Interviewer: The target is a DEP domain-containing protein from Chamaesiphon.

Target sequence: MLLKSQDVSYCQLVRQFGTTSEIVSGVNYQGNLFVRGNTYPVHQRQLAITEMRRSYLDPEPAVACLLVEDGDIATIWYEDRYILKIVEDAWDIVKYLNLAQLVNDMRSPQGVTIENRSQSFRLPYLRCFIGREAVDWMSARLSLDRQQAVALGQRLIDDNWLKNLSDRQPFLDADLFYQFCMDK

Starting minibinder sequence: NKRKGVRVKMSKRLKELLDKFWGMKDEFSPEEQKQILKDLDEAHKEMMAEYDKLIKRLEAEGGEGLELAEAAKRRKANKERINKFLQKD

This is the structural model for those sequences.
């Protein structure tokens, strides 16, 4: 079904598959929810139509889809059996954000500052970052308040993605050192 | 792994009609759109009849054919559901 952007309501969706969750772009059309698929230039609409036809034929099960044009681009949106809910507030982001992707983004060049930190008469902290700086980054990137960013940081600790280099401390909005478990 | 025998091959006519249907609002008059919807419904019914033939054949084979018939029934029902969605107002 070919639509214009004004024919649909854009939203964010929670997808959950087993113990994995993620936040994805979504569309609400007449009370039905769809997740983002491939995007094409509008002048190549026939490529999108060919893909939509194949999604009717080839997947098990076949899925309904929309083609939504927005300016010079056309995006295919697919129904998805793993949609749990529409994101209602930032606490849904904290609860359902994909942590593996979050860690990948935090470790990127545009992420948090990770560096070696020397200490007098103690073992150096290798490849670590500062909790306050991570809260700054998460708050800005994800539009979270600082308490929400701290809760997300604690979720990273609880799921063993990072650790506090000062034993037995939670994730705090403070000048404390943390390390991603993969950076040991 | 499912065997290819649970699929009904989409006709060339049905493929052409789906391509027209997805382009319909920008490319066709209201009268042409009505004809495309009518032709699409007819081609869909032909595909459902082919599923019925396949299901009967698989059930008659027995054994593994019974599991394959159940898979073909699920594929048929899902395509009927999607066709009803495409035919909405």
């Amino acid at each position: 079904m070919l639509l214009k952007s004004q024919d649909v309501s854009y939203c964010q969706l929670v997808r959950q598959f087993g113990t994995t969750s993620e936040i994805v772009s979504g569309v609400n059309y007449q009370g039905n929810l769809f997740v983002r698929g491939n995007t094409y230039p509008v002048h190549q609409r026939q490529l999108a139509i060919t893909e939509m036809r194949r999604s009717y034929l080839d997947p098990e099960p076949a899925v309904a889809c929309l083609l939504v044009e927005d300016g010079d681009i056309a995006t295919i949106w697919y129904e998805d059996r793993y949609i749990l809910k529409i994101v209602e507030d930032a606490w849904d982001i904290v609860k359902y954000l994909n942590l593996a992707q979050l860690v990948n983004d935090m470790r990127s060049p545009q992420g948090v500052t990770i560096e070696n930190r020397s200490q007098s008469f103690r073992l150096p902290y290798l490849r670590c970052f500062i909790g306050r700086e991570a809260v700054d980054w998460m708050s800005a990137r994800l539009s979270l308040d600082r308490q929400q960013a701290v809760a997300l940081g604690q979720r990273l600790i609880d799921d063993n993605w990072l650790k506090n280099l000062s034993d037995r401390q939670p994730f705090l909005d403070a000048d404390l050192f943390y390390q991603f478990c993969m950076d040991k | 792994n499912k065997r290819k025998g649970v699929r009904v091959k989409m006709s060339k006519r049905l493929k052409e009609l789906l391509d027209k249907f997805w382009g319909m609002k920008d490319e066709f008059s209201p009268e042409e759109q009505k004809q495309i919807l009518k032709d699409l419904d007819e081609a869909h019914k032909e595909m459902m009849a082919e599923y019925d033939k396949l299901i009967k054949r698989l059930e008659a084979e027995g054994g593994e054919g019974l599991e394959l018939a159940e898979a073909a029934k699920r594929r048929k029902a899902n395509k009927e559901r999607i066709n009803k969605f495409l035919q909405k107002d």

Designer: All structures and binding outcomes here are computer predictions, not measurements.

Interviewer: What does the first step, F21R/G23V, do?

Designer: Predicted binding is improved, so this becomes the template, the best design so far and the base for further edits. Both positions lie in binder helix 1. Gly23 only grazes the target, whereas valine rests against target Ile49. Arg21, like the phenylalanine before it, just brushes target Met1. The added hydrophobic contact is a plausible cause, though the edits aren't tested separately.

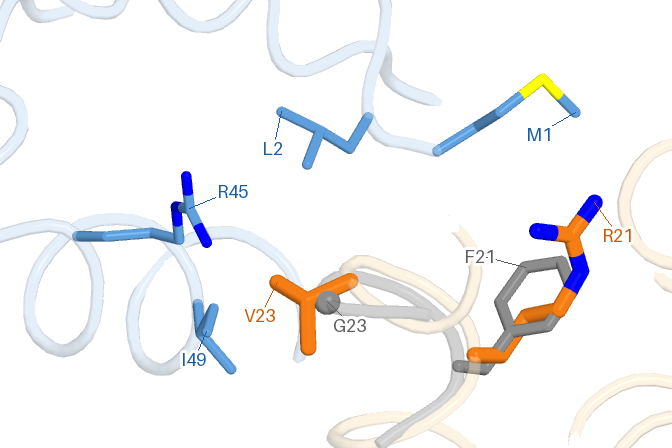
F21R/G23V near target Met1, Leu2, Arg45 and Ile49, with old side chains in gray, new ones in orange and target residues in blue. Each close-up shows one of several predicted models, with close polar atoms joined by dashes; only those that persist from model to model count as bonds in the text.

Interviewer: What about R75L, in helix 3?

Designer: The modelled interaction gets much weaker, and the template stays. Binder Arg75 lies against target Glu60 and forms a salt bridge with it. Leucine is shorter and uncharged, so losing that pairing is the likely cost, although the variant has no reliable pose to inspect.

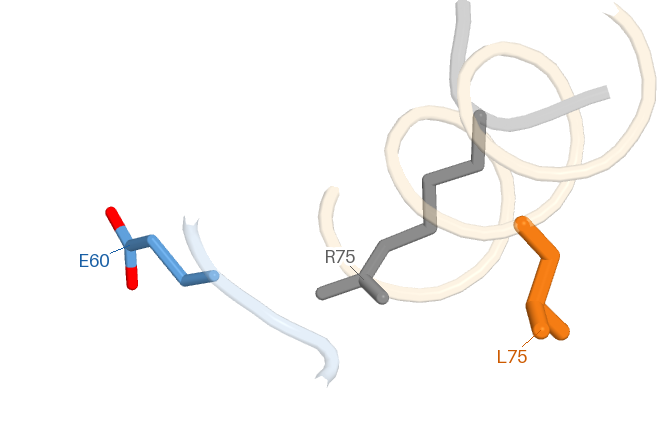
R75L beside target Glu60.

Interviewer: And L18P, in helix 1?

Designer: It is strongly disfavored by the calculation and dropped. Binder Leu18 leans on target Tyr56. The variant's placement is uncertain, but proline lacks the backbone NH that a helix uses for hydrogen bonding, so it may distort helix 1 as well as remove that contact.

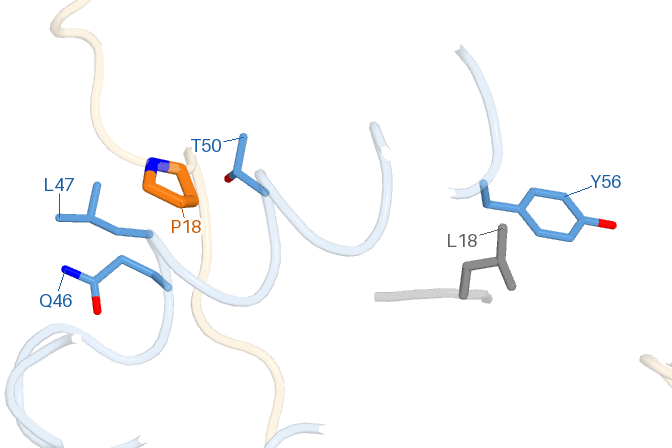
L18P laid onto the template's pose, with target Gln46, Leu47, Thr50 and Tyr56.

Interviewer: How does D19S/E27F/D89M fare?

Designer: Predicted binding is reduced, so none is kept. In helix 1, binder Asp19 and Glu27 form salt bridges with target Arg53 and Arg45, respectively, while the binder's terminal Asp89 hydrogen-bonds through its backbone to target Tyr29. Removing acids that face arginines probably hurts, but with no dependable pose and simultaneous edits, I can't single one out.

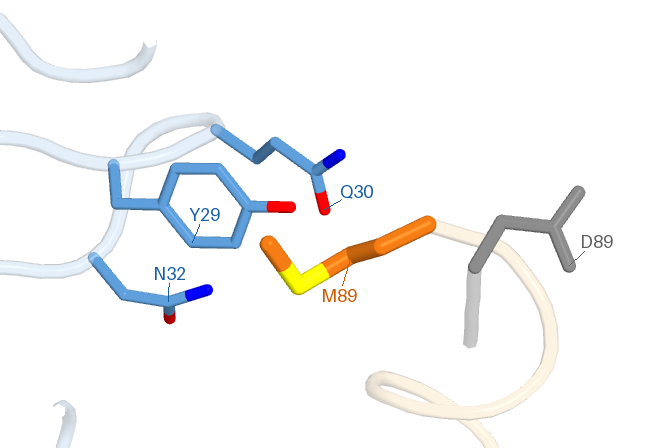
D89M laid onto the template's pose, with target Tyr29, Gln30 and Asn32.

Interviewer: What happens with I82S?

Designer: The modelled interaction gets weaker, and isoleucine stays. From helix 3, binder Ile82 covers target Tyr56, Ala62 and Val63. The new arrangement is unresolved, but a small, polar serine is presumably a poor match for that largely nonpolar patch.

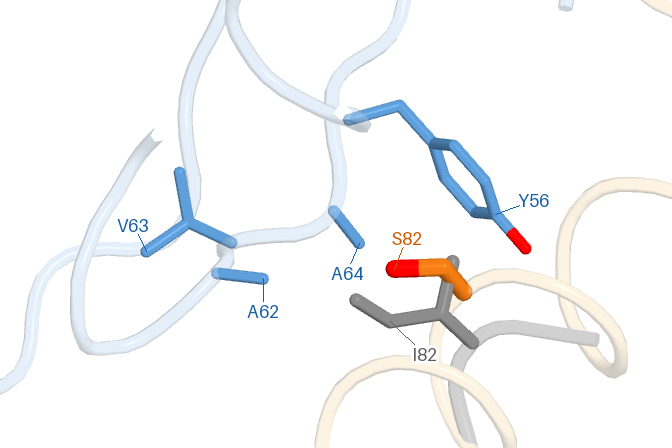
I82S with target Tyr56, Ala62, Val63 and Ala64.

Interviewer: And K79F, a turn earlier in that helix?

Designer: Predicted binding is essentially unchanged, so the template keeps lysine. Binder Lys79 touches target Tyr56 and hydrogen-bonds to its backbone. Phenylalanine retains the packing without the bond, and binder Arg75 loses its packing against target Glu60. The bond therefore seems dispensable, and the ring brings no net gain.

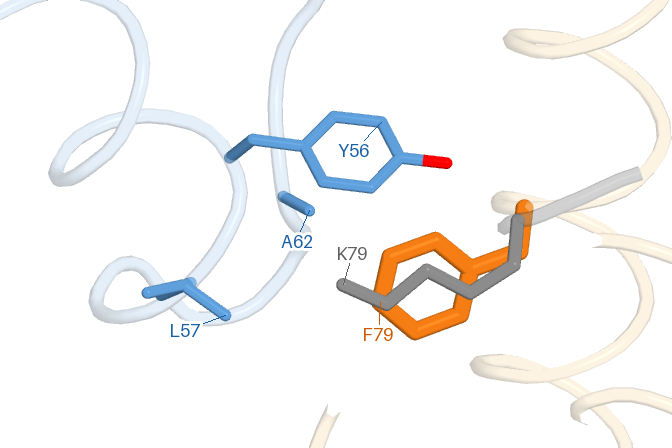
K79F with target Tyr56, Leu57 and Ala62.

Interviewer: What comes of R75E/R81E?

Designer: The calculation disfavors the pair, and both arginines remain. Binder Arg75 pairs with target Glu60, and binder Arg81 with target Glu79. Glutamates would turn those helix 3 attractions into repulsions. That is an inference from the template, since the variant can't be placed with confidence.

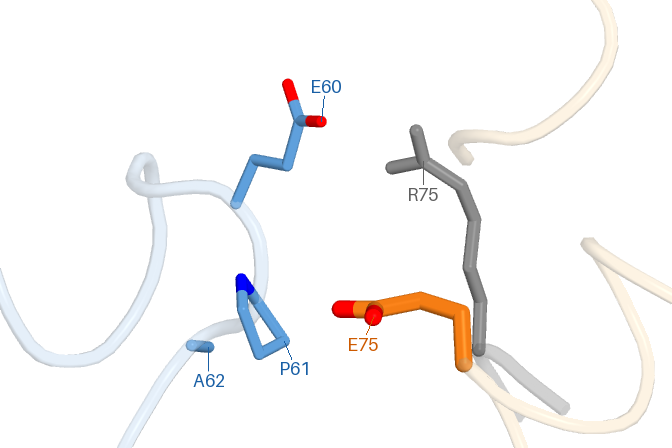
R75E with target Glu60, Pro61 and Ala62.

Interviewer: The next step is M10P/W22L/E27D. What is the result?

Designer: Predicted binding is greatly improved, and all three edits enter the template. In helix 1, binder Trp22 contacts target Met1, Ile49 and Met52. Leucine gives up Met1 but adds target Arg53 and Tyr56, keeping the backbone hydrogen bond to target Leu2. In the binder's loop, Pro10 retains methionine's contact with target Leu57 but not Tyr56, and the shorter binder Asp27 loses the salt bridge to target Arg45.

Elsewhere, binder Leu18 gains target Arg53 and Leu57, and binder Asn78 gains target Pro61, though some other contacts go. The smaller leucine may let helix 1 settle better against the target's helix, but the gain belongs to the edits as a set.

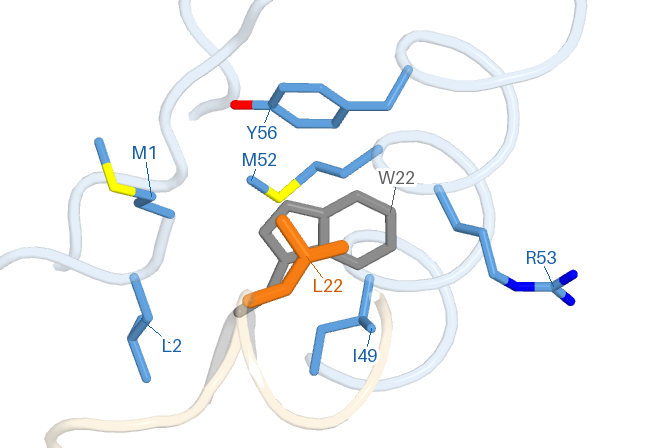
W22L among target Met1, Leu2, Ile49, Met52, Arg53 and Tyr56.

Interviewer: What does R75L/N78D do on that template?

Designer: It sharply reduces predicted binding and is set aside. Binder Arg75 again loses the charge that pairs with target Glu60. Binder Asn78 sits against target Pro61 and Ala62, hydrogen-bonding to the latter's backbone, and aspartate would bring a negative charge near that acidic loop. No trustworthy pose emerges, and R75L alone is already costly, so the share of N78D is unknown.

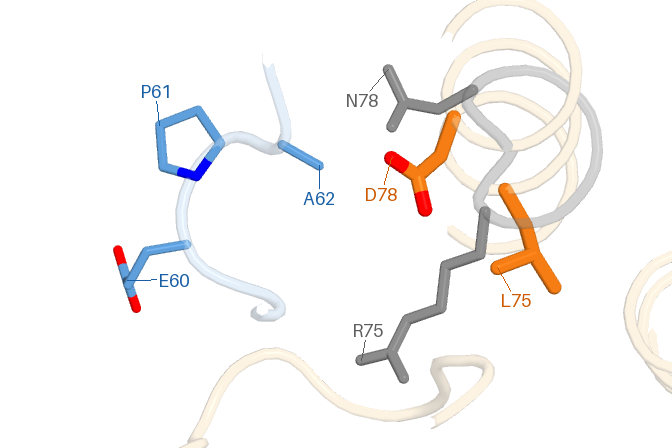
R75L/N78D with target Glu60, Pro61 and Ala62.

Interviewer: How about L14Y?

Designer: The modelled interaction gets stronger, and the edit is carried forward. Binder Leu14, in helix 1, has no consistent contact with the target, while tyrosine reaches target Leu57. Binder Lys88 also gains a hydrogen bond to the backbone of target Gln30, though binder Leu18 and Lys79 lose some contact. The larger ring probably helps by covering more of the target's hydrophobic leucine.

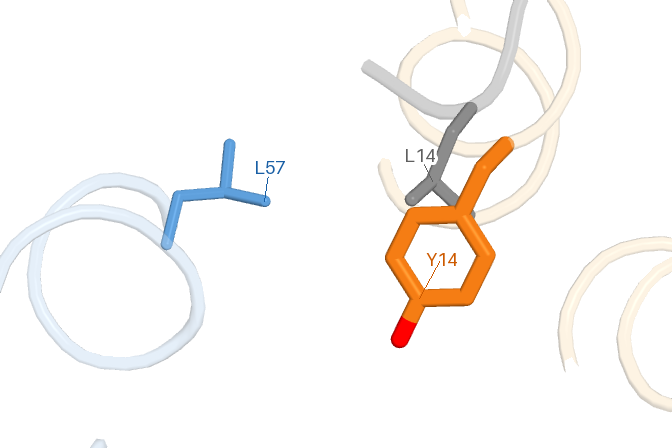
L14Y beside target Leu57.

Interviewer: And L22E?

Designer: Predicted binding is greatly reduced, so leucine stays. Binder Leu22 nestles against target Met52, Arg53 and Tyr56. Glutamate keeps the backbone bond to target Leu2 and adds hydrogen bonds to target Tyr56 and the Met1 backbone, but loses the packing with Met52 and Arg53. Those bonds apparently can't repay the cost of putting a charge into a mostly hydrophobic site.

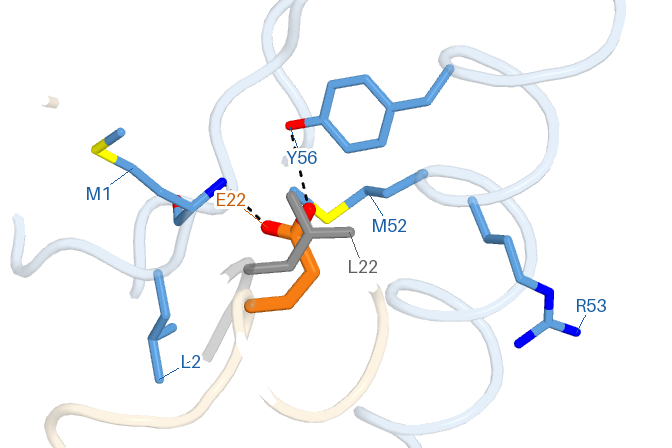
L22E among target Met1, Leu2, Met52, Arg53 and Tyr56.

Interviewer: Where does R7K/K15W/F85T land?

Designer: The calculation strongly disfavors it, and the template holds. Binder Phe85, in helix 3, fits among target Met1, Asn32, Phe34, Tyr56, Ala64 and Leu66. Threonine keeps only the Ala64 packing, while hydrogen-bonding to target Asn32 and Glu79. Binder Lys7 loses arginine's salt bridge to target Glu60, and binder Trp15 adds target Arg53 to the existing Leu57 contact. Vacating the phenylalanine's site is the likeliest cause, though it isn't isolated.

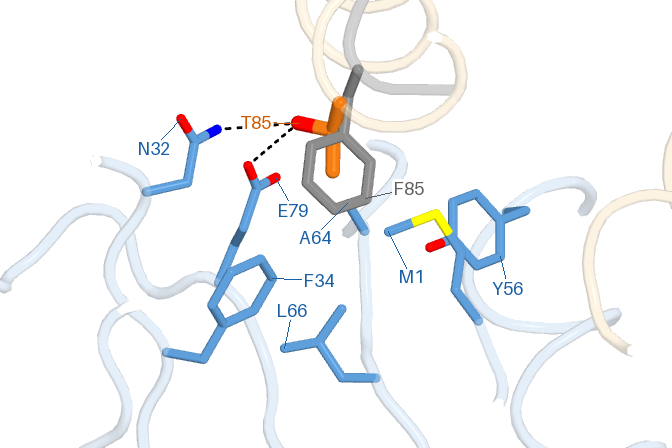
F85T among target Met1, Asn32, Phe34, Tyr56, Ala64, Leu66 and Glu79.

Interviewer: What about R7K/K15R?

Designer: Predicted binding is about the same, and neither edit is adopted. This time Lys7, in the binder's opening loop, preserves the salt bridge to target Glu60. Binder Arg15 touches target Leu57 as lysine does, but comes close to the like charge of target Arg53. Both swaps conserve charge and their main contacts, which may explain the tolerance.

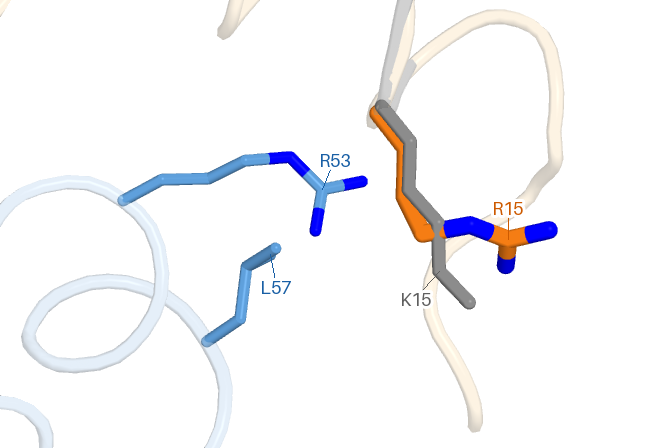
K15R with target Arg53 and Leu57.

Interviewer: And K15E/L18W/N78M?

Designer: The modelled interaction becomes far weaker, so the template is retained. Binder Glu15 trades target Leu57 for a salt bridge with target Arg53, and binder Trp18 spreads from Leu57 onto target Met52, Arg53 and Tyr56. But binder Met78 leaves target Pro61 and Ala62 for Leu57, the binder shifts, and its Leu22 loses the backbone bond to target Leu2. Attractive local contacts may come at the expense of the overall fit.

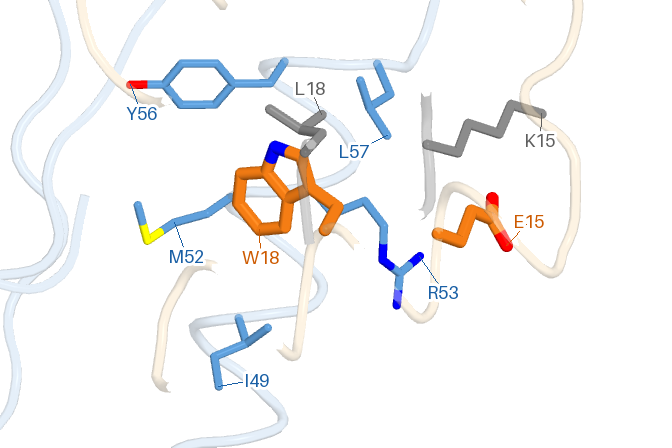
K15E/L18W with target Ile49, Met52, Arg53, Tyr56 and Leu57.

Interviewer: What does R21L/L22W give?

Designer: A large reduction in predicted binding, and both are dropped. Binder Arg21 rests on target Met1 in this template, whereas Leu21 finds no lasting partner. Binder Trp22 picks up target Met1 and Ile49 but loses Arg53 and the backbone bond to Leu2. Tryptophan makes that bond in an earlier template, so it doesn't rule it out. A preference for leucine fits both comparisons, but R21L may contribute here.

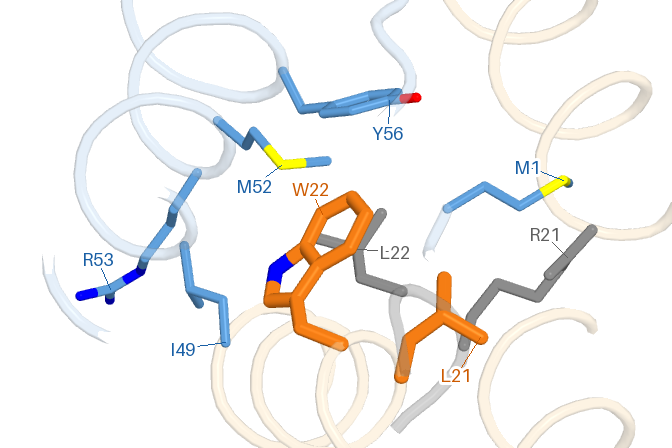
R21L/L22W with target Met1, Ile49, Met52, Arg53 and Tyr56.

Interviewer: How does R7K/N78M compare?

Designer: It is heavily disfavored by the calculation and isn't kept. Binder Lys7 loses hold of target Glu60, and binder Met78 again abandons target Pro61 and Ala62 for Leu57. The pose moves, and binder Leu22 comes off target Tyr56. Since R7K is tolerated alongside K15R, and both Met78 variants shift, methionine is the stronger suspect.

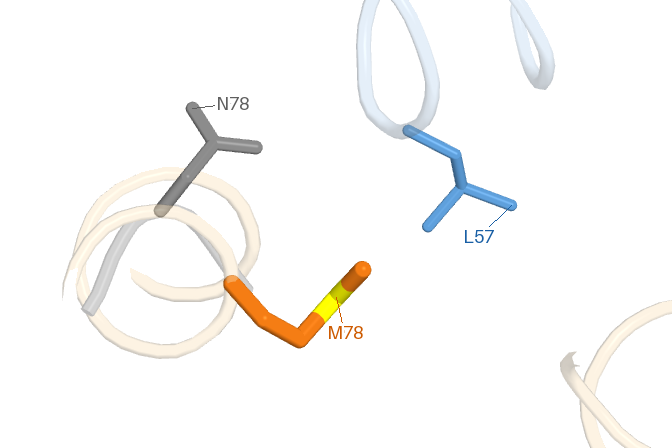
N78M beside target Leu57, with the old binder laid onto the new pose.

Interviewer: And R7H/N78E?

Designer: Predicted binding is roughly unchanged, leaving the template as it is. Binder His7 lies against target Pro59 in place of the Glu60 salt bridge. Binder Glu78 only skims target Pro61 and Ala62, while binder Leu18 gains target Tyr56. So asparagine's hydrogen bond appears replaceable, and methionine's trouble may lie in favoring a different pose.

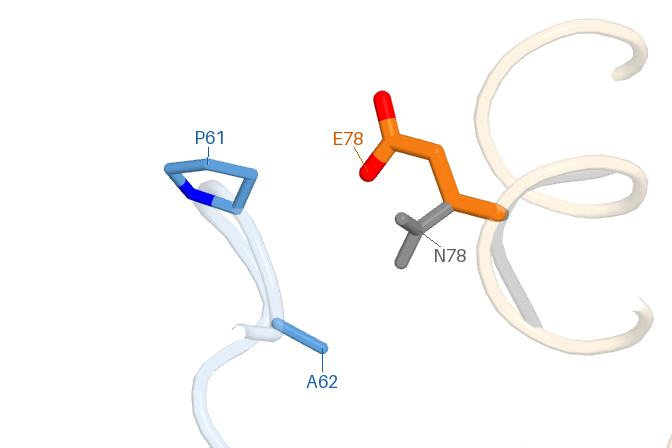
N78E with target Pro61 and Ala62.

Interviewer: Which design ranks best overall?

Designer: The template carrying M10P/L14Y/F21R/W22L/G23V/E27D. Its predicted binding is greatly improved over the start, and its interface is modelled with confidence.

Final sequence: NKRKGVRVKPSKRYKELLDKRLVMKDDFSPEEQKQILKDLDEAHKEMMAEYDKLIKRLEAEGGEGLELAEAAKRRKANKERINKFLQKD

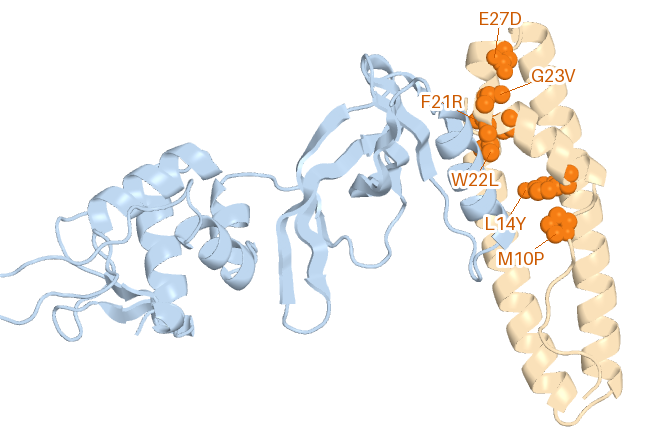
The whole final complex, with the target in pale blue, the binder in pale orange and side chains that differ from the start as orange spheres.

Interviewer: What does this target want from a binder?

Designer: The predictions favor a hydrophobic center supplied by two helices. On binder helix 1, that means leucine at 22 against target Met52, Arg53 and Tyr56, with its backbone bonded to target Leu2. Binder Tyr14 joins Pro10 and Leu18 around target Leu57, and binder Val23 covers target Leu2 and Ile49. On helix 3, they favor a nonpolar Ile82 and probably an aromatic Phe85. Among the retained edits, only L14Y shows its benefit alone.

Around that center, they favor complementary charges: most clearly binder Arg75 opposite target Glu60, and, from combined edits, binder Arg81 opposite target Glu79 and binder Asp19 opposite target Arg53. Binder positions 7, 15 and 79 allow some variation, and 78 accepts asparagine or, alongside His7, glutamate.

In the binder, the calculation argues against proline at 18, glutamate or probably tryptophan at 22, loss of the positive charge at 75, and serine at 82. Methionine at 78 and threonine at 85 also look unfavorable. In these predictions, extra hydrogen bonds don't make up for lost packing at the center.